Researcher: The target is the addiction module toxin RelE from an unclassified Methanosphaera, or possibly one domain of it: MYRTTFKEGFLEDTKKIKDKKSQENLKKKIEEIATILEFSPNHFKPLKKPLQGYSRVHVNDSFVLIFRVYSDDKTVDFVKYAHHDEAY

The starting binder is a nanobody, numbered sequentially along its chain: EVQLVESGGGLVQAGESLRLSCAASGSTYGISAYGWYRQPPGKQREGVAAILSDGETYYAESVKGRFAISKANAKNTVYLQMNSLRPEDTAVYYCKVDRRLGEYWGQGTQVTVSS

A model of the two together, with the target as the first chain:
Amino acid sequence: MYRTTFKEGFLEDTKKIKDKKSQENLKKKIEEIATILEFSPNHFKPLKKPLQGYSRVHVNDSFVLIFRVYSDDKTVDFVKYAHHDEAY
Amino acid sequence: EVQLVESGGGLVQAGESLRLSCAASGSTYGISAYGWYRQPPGKQREGVAAILSDGETYYAESVKGRFAISKANAKNTVYLQMNSLRPEDTAVYYCKVDRRLGEYWGQGTQVTVSS
């Protein structure tokens, strides 16, 4: 797996998850992203402004997971988890 | 803990096929991915193929179209079908399992492809 890092804001987002299943699905998605990047570093296309350089995936129905890939260091940094209506 | 047992390695001629197997045992609940990695002589270990718990597959560019990863969920076993083998595929092949942000590795199996 790529090395995973987590912003404080992301950790606060995860504390708001009420159910165990959604927490497990998020953790599983994080692991999947980190594994995919070992084989396909460009798999996740960067977003446009204002989140230029970040990537986004859907998880837990209507939620989004926002992260940044550093392929040179084989690191992925997770920055936000929020409902897509509230995520930017 | 997860324990991994690899099998199916050997010596073959270029153009031939091999099938590798990796049986996972122990604490297998919550596995997110199975992977095959290889370490060529004198080189760093590199990713070959992965299969996610949902069945999605990923391949290194050098093996696309020649190798196929699959899994038998009931057996907690992952397979690597290696077709059209080339001398540059010579390596020790390792099975890896990703579980709860932990990585678990098998002992490796030698694959040697002669010209």

How does it sit?

Modeller: All the structures and binding effects here come from computation rather than measurement. The nanobody lies along the target's helix from Glu24 to Phe39. Its CDR1 meets target Glu31 and Thr35, while CDR2 covers Glu32, Ile36 and Phe39. Framework Tyr37 hydrogen-bonds to target Glu38, and CDR3 spans Lys27, Glu31, Thr35, Glu38 and the N-terminal Met1.

Researcher: What does Leu52Lys do in CDR2?

Modeller: Predicted affinity decreases. Leucine rests against target Glu32 and Ile36, whereas the lysine variant cannot be placed reliably. A positive charge might suit the glutamate, but the isoleucine probably needs a nonpolar partner.

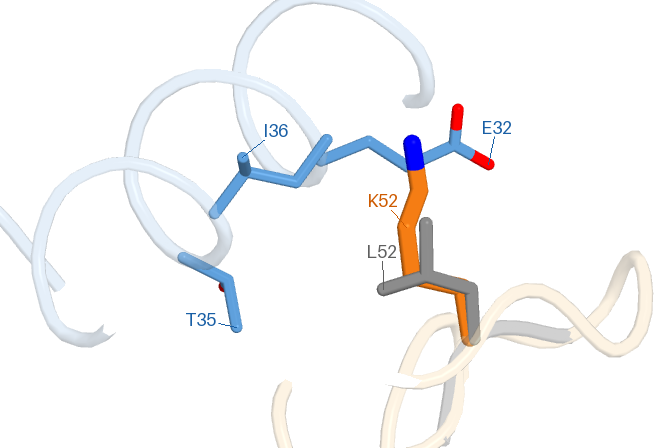
Leu52Lys overlaid on the earlier pose near Glu32, Thr35 and Ile36, with the old side chain gray, the new one orange and target residues blue. These views use one predicted model apiece and draw its polar contacts as dashes; the text follows the consensus of the predictions, so the two can differ.

Researcher: And Leu101Arg, in CDR3?

Modeller: It decreases predicted affinity. Leucine lies against target Lys27 and Glu31, and its backbone hydrogen-bonds to Glu31. Arginine leaves the binding mode uncertain, perhaps because it fits poorly against the carbon stems of those side chains.

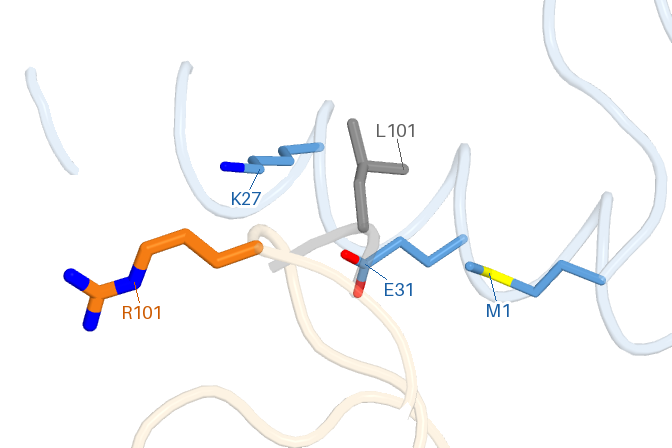
Leu101Arg overlaid on the earlier pose, with target Met1, Lys27 and Glu31.

Researcher: What about Ser32Asn in CDR1?

Modeller: Predicted affinity decreases. Serine touches target Glu31 and hydrogen-bonds to it. Asparagine can also donate a hydrogen bond, but no dependable pose emerges, so the cause is unclear.

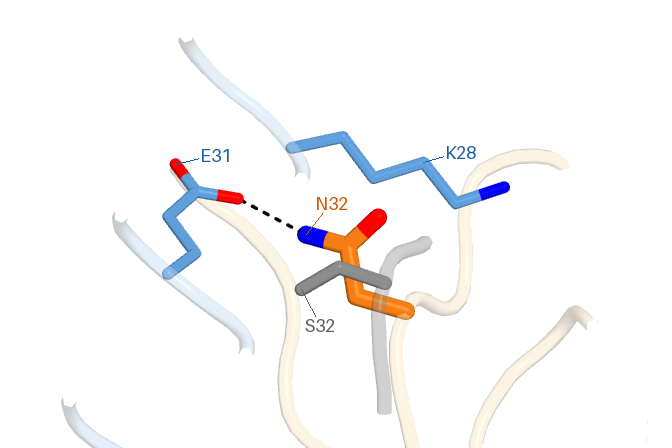
Ser32Asn beside target Lys28 and Glu31.

Researcher: Suppose it comes with CDR3 substitutions, as Ser32Asn/Asp98Gln/Leu101Lys?

Modeller: Predicted affinity is about level with the incumbent, the best design so far, which is still the starting one. Asn32 hydrogen-bonds to target Glu31. Gln98 only grazes Met1 and lacks aspartate's bond to Thr35, and Lys101 makes no lasting contact. Binder Arg100 and Glu103 also lose hydrogen bonds. These contacts don't explain the unchanged outcome, and the incumbent stays.

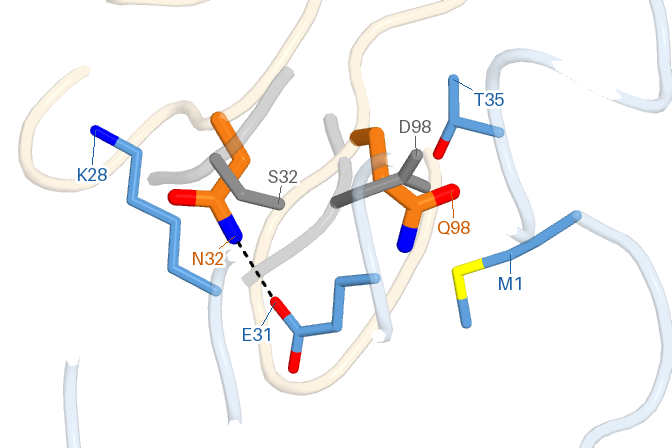
Ser32Asn and Asp98Gln with target Met1, Lys28, Glu31 and Thr35.

Researcher: How does Ser32Arg fare?

Modeller: Here predicted affinity decreases. Serine's hydrogen bond to target Glu31 gives way to no well-defined arrangement. Arginine could pair with that glutamate, but nearby target Lys27 and Lys28 may repel it.

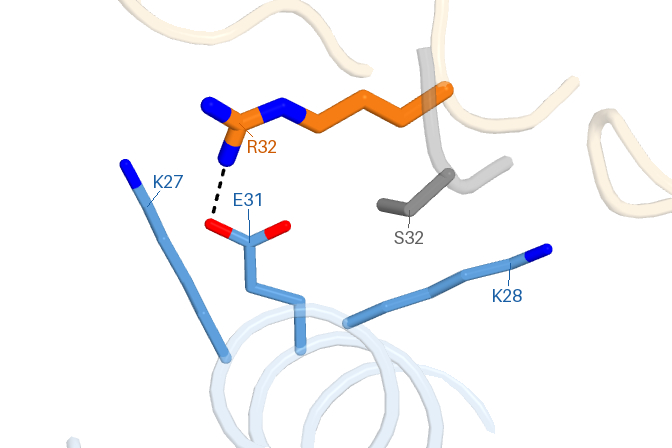
Ser32Arg among target Lys27, Lys28 and Glu31.

Researcher: And Leu101Ser?

Modeller: The result is a decrease in predicted affinity, with no reliable placement. Serine is presumably too short and polar to cover target Lys27 and Glu31 as leucine does.

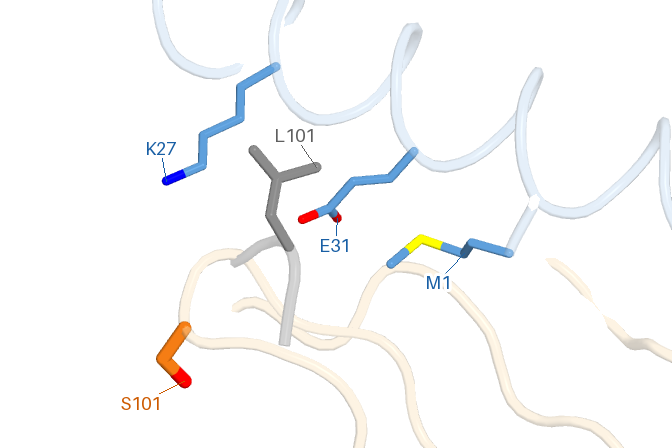
Leu101Ser overlaid on the earlier pose near target Met1, Lys27 and Glu31.

Researcher: What happens with Ala50Tyr/Ser53Asn/Arg100Val, across CDR2 and CDR3?

Modeller: Predicted affinity decreases, and the pose becomes uncertain. In the incumbent, Ala50 touches target Phe39, Ser53 hydrogen-bonds to Lys28, and Arg100 bonds to Glu31 through its backbone. Tyrosine may crowd Phe39, but this trial cannot separate the substitutions.

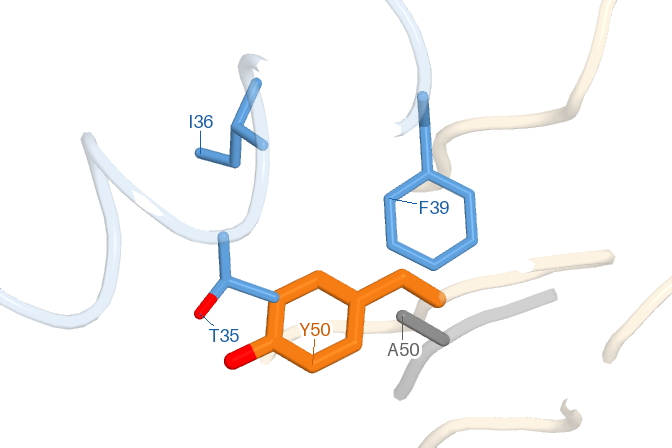
Ala50Tyr with target Thr35, Ile36 and Phe39.

Researcher: What about Lys96Asn, at the base of CDR3?

Modeller: That decreases predicted affinity. Lysine forms a salt bridge with target Glu38, and the asparagine variant has no trustworthy pose. A shorter, neutral side chain may leave Glu38 uncompensated beside the binder's acidic Glu103.

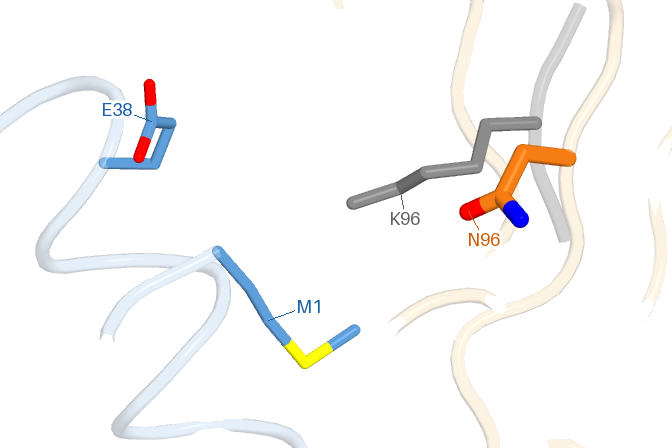
Lys96Asn near target Met1 and Glu38.

Researcher: And Asp98Leu, further along that loop?

Modeller: Predicted affinity increases. Aspartate touches target Met1 and hydrogen-bonds to Thr35, while leucine nestles against Met1 and Glu31. Binder Arg100 gains a salt bridge to target Glu24, although Lys96 loses its bridge, Tyr37 leaves target Phe39, and Glu103 loses its bond to the Met1 backbone. Nonpolar contact with methionine, and less negative charge beside an acidic helix, plausibly outweigh those losses. This becomes the incumbent.

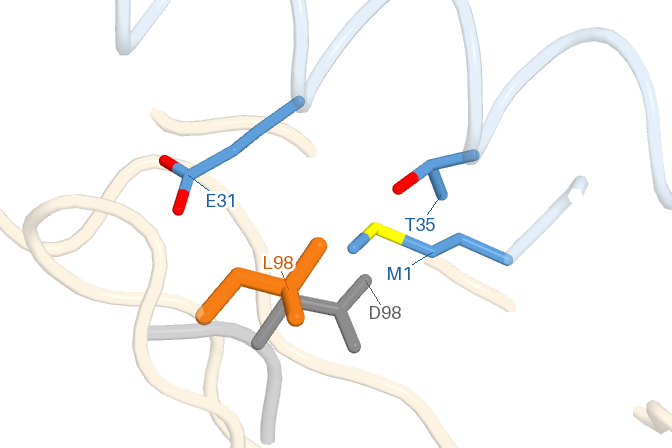
Asp98Leu with target Met1, Glu31 and Thr35.

Researcher: On that design, what does Ala33Ser/Tyr59Trp/Leu98Ser do?

Modeller: It decreases predicted affinity. Binder positions 33 and 59 only brush target Thr35 and Phe39, respectively, both before and after. Ser98 skims Met1, Glu31 and Thr35 where leucine made close contact. The Lys96 bridge and Glu103 bond return, yet don't rescue it. Lost leucine packing is a likely cause, though it isn't isolated.

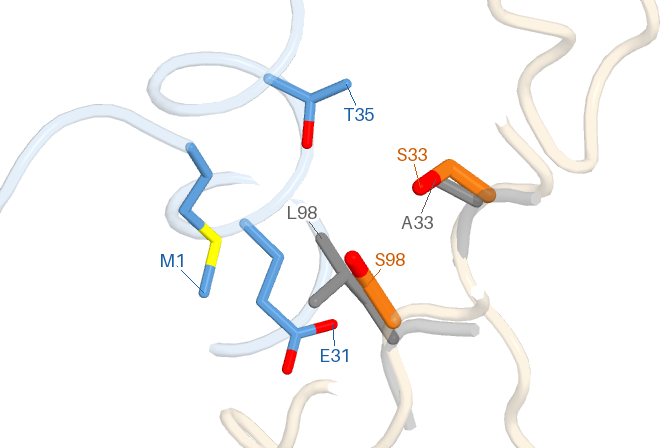
Leu98Ser and Ala33Ser near target Met1, Glu31 and Thr35.

Researcher: How about Ala33Val in CDR1?

Modeller: Predicted affinity increases greatly. Alanine hardly reaches target Thr35, whereas valine fits against both Thr35 and Glu32. Binder Ser53 gains a hydrogen bond to target Glu32, and the Arg99 backbone gains one to Glu31. The compact, branched side chain seems to fill a gap against the helix. Val33 joins Leu98 in the incumbent.

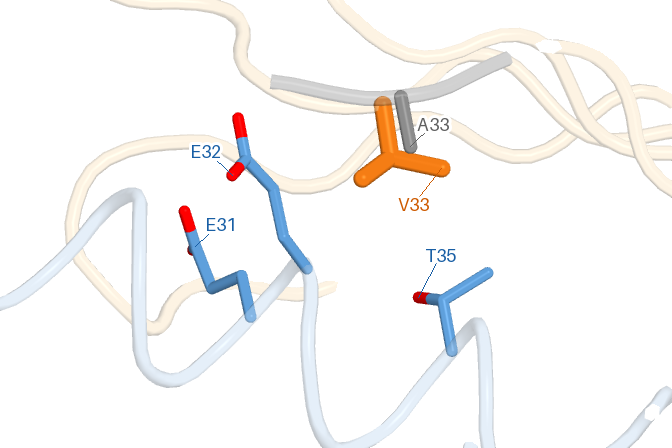
Ala33Val beside target Glu31, Glu32 and Thr35.

Researcher: And Gly30Asn/Ser32His/Gly102Arg, in CDR1 and CDR3?

Modeller: Together they increase predicted affinity. Binder Gly30 only grazed target Lys28, but Asn30 touches and hydrogen-bonds to Glu24. His32 bonds to Glu24 too, replacing serine's bond to Glu31, and still leans on Lys28. Arg102 has no persistent contact, where glycine brushed Glu31.

Elsewhere, binder Val33 reaches target Glu31, and the Lys96 bridge and Glu103 bond return. The recent Ser53 and Arg99 bonds go, as does Arg100's contact with Glu24. Donating hydrogen bonds to Glu24 from CDR1 may be the benefit, but no single substitution can be credited. All are carried forward.

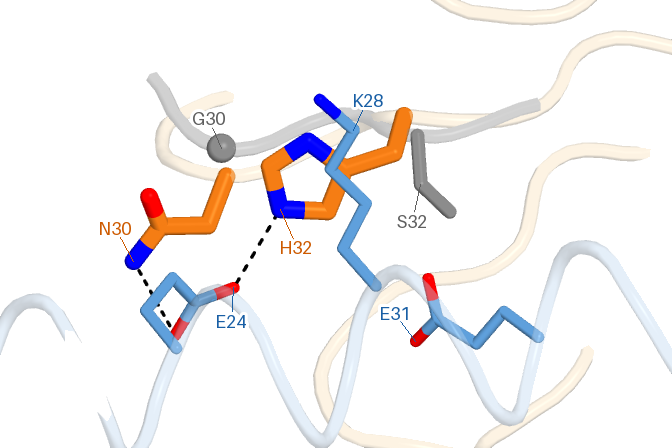
Ser32His and Gly30Asn with target Glu24, Lys28 and Glu31.

Researcher: What comes of Tyr58His/Leu98Phe/Leu101Tyr, in CDR2 and CDR3?

Modeller: A large decrease in predicted affinity. His58 keeps target Ile36 but loses tyrosine's contact with Phe39. Phe98 meets the same residues as leucine. Tyr101 loses the backbone bond to Glu31, along with target Ile30, which Leu101 reaches in this incumbent. Binder Asn30 and His32 both release Glu24, with His32 bonding to Glu31 instead. The larger CDR3 rings may shift the nanobody enough to disturb CDR1.

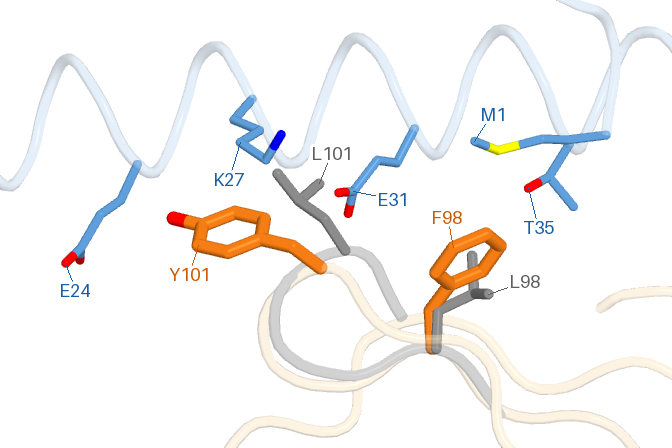
Leu101Tyr and Leu98Phe, with the old binder overlaid on the new pose, near target Met1, Glu24, Lys27, Glu31 and Thr35.

Researcher: And Leu101Trp alone?

Modeller: Predicted affinity decreases sharply. Tryptophan keeps target Ile30 and the backbone bond to Glu31, adds another bond to Glu31, and reaches Met1 and Thr4. However, it leaves Lys27, and binder Asn30 and His32 again let go of Glu24, with His32 turning to Glu31. The extra local contact appears to cost the fit further along the helix.

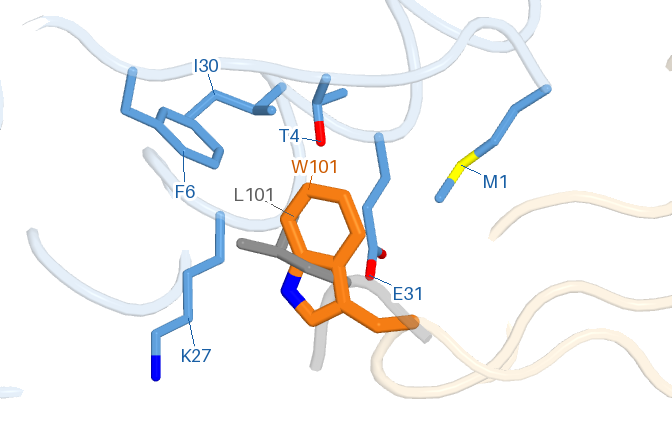
Leu101Trp among target Met1, Thr4, Phe6, Lys27, Ile30 and Glu31.

Researcher: What about Ala50Tyr/Leu98Trp/Leu101Gln?

Modeller: Predicted affinity decreases steeply, and no convincing pose remains. This replaces the alanine against target Phe39 and both leucines flanking Glu31. Crowding at binder positions 50 and 98, or polarity at 101, could be responsible.

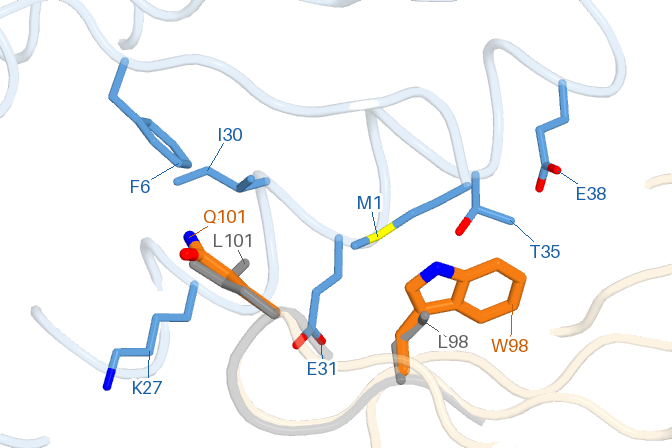
Leu101Gln and Leu98Trp overlaid on the earlier pose, with target Met1, Phe6, Lys27, Ile30, Glu31, Thr35 and Glu38.

Researcher: How does Tyr58Arg/Arg100Trp/Glu103Asp compare?

Modeller: Its predicted affinity decreases by a wide margin. Arg58 retains target Phe39 but loses Ile36. Trp100 keeps the backbone bond to Glu31 and adds contact with Glu24 and Lys27, while the shorter Asp103 scarcely reaches Met1 and loses glutamate's bond there. Binder His32 loses its bond to Glu24, and Asn30 no longer lies closely against it. Ser53 switches from target Lys28 to Glu32, and Leu52 gains Thr35. The losses along the interface seem to outweigh the additions.

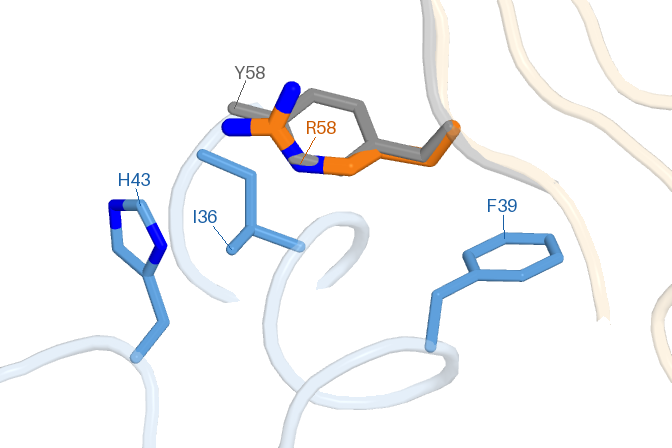
Tyr58Arg with target Ile36, Phe39 and His43.

Researcher: And Val33His?

Modeller: Predicted affinity decreases. Histidine keeps target Glu31 and Glu32 and bonds to the Lys28 backbone, but gives up Thr35, which binder Leu52 picks up. The His32 bond to Glu24, the Ser53 bond to Lys28 and Asn30's close fit on Glu24 are lost. A polar ring probably suits this space less well than valine's short branches.

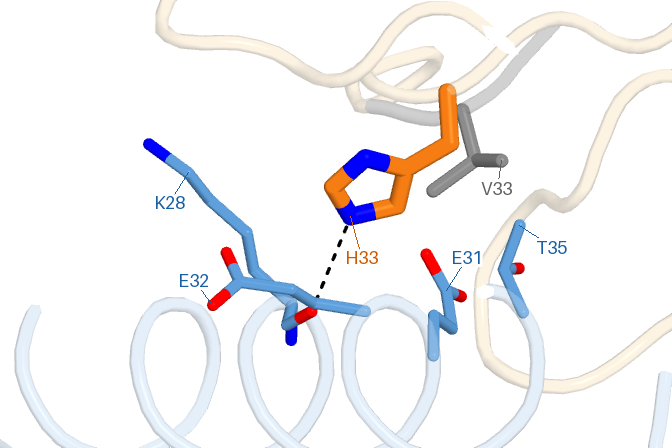
Val33His beside target Lys28, Glu31, Glu32 and Thr35.

Researcher: What does Leu98His do?

Modeller: It brings a large decrease in predicted affinity. Histidine touches target Met1 and Glu31 just as leucine does, yet binder Asn30 loses its bond to Glu24, Lys96 its bridge to Glu38, and Glu103 its bond to Met1. The same neighbours evidently don't guarantee the same fit, and leucine's shape and nonpolar surface probably matter.

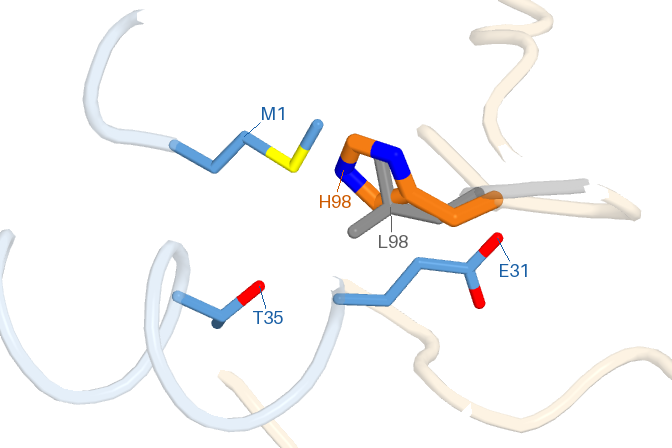
Leu98His with target Met1, Glu31 and Thr35.

Researcher: Which design is best overall?

Modeller: The one carrying Gly30Asn/Ser32His/Ala33Val/Asp98Leu/Gly102Arg. Its predicted affinity is far higher than at the start, and its interface is modelled with confidence.

Its sequence is: EVQLVESGGGLVQAGESLRLSCAASGSTYNIHVYGWYRQPPGKQREGVAAILSDGETYYAESVKGRFAISKANAKNTVYLQMNSLRPEDTAVYYCKVLRRLREYWGQGTQVTVSS

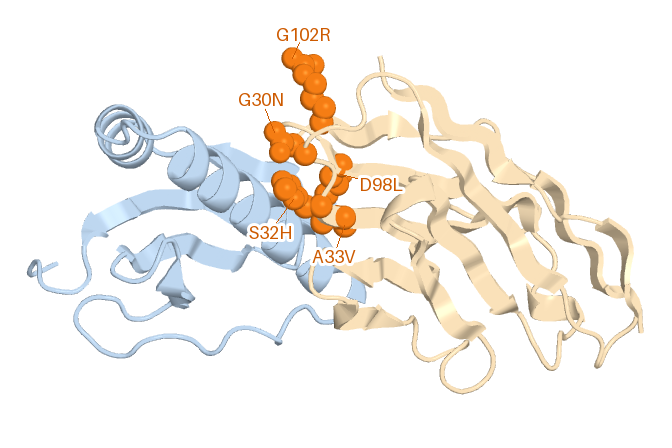
The final complex, with the target pale blue, the binder pale orange and side chains that differ from the start as orange spheres.

Researcher: So what does this target want from a binder?

Modeller: The predictions favor moderately sized aliphatic side chains against the helix, charged though it is. That means binder Val33 against target Glu31, Glu32 and Thr35, Leu98 against Met1 and Glu31, Leu101 against Lys27, Ile30 and Glu31, and Leu52 against Glu32 and Ile36. Small Ala50 and aromatic Tyr58 cover target Phe39, though they were only changed in combinations.

Around that core, the predictions favor polar partners: binder Asn30 and His32 for target Glu24, with their evidence coming as part of a group, Ser53 for Lys28, Tyr37 and Lys96 for Glu38, and Glu103 for the Met1 backbone.

They disfavor lysine at binder position 52, arginine at 32 or 101, serine or tryptophan at 101, asparagine at 96, and histidine at 33 or 98. Adding a positive charge near a glutamate is not enough, and a larger side chain's new contacts can come at the expense of others along the helix.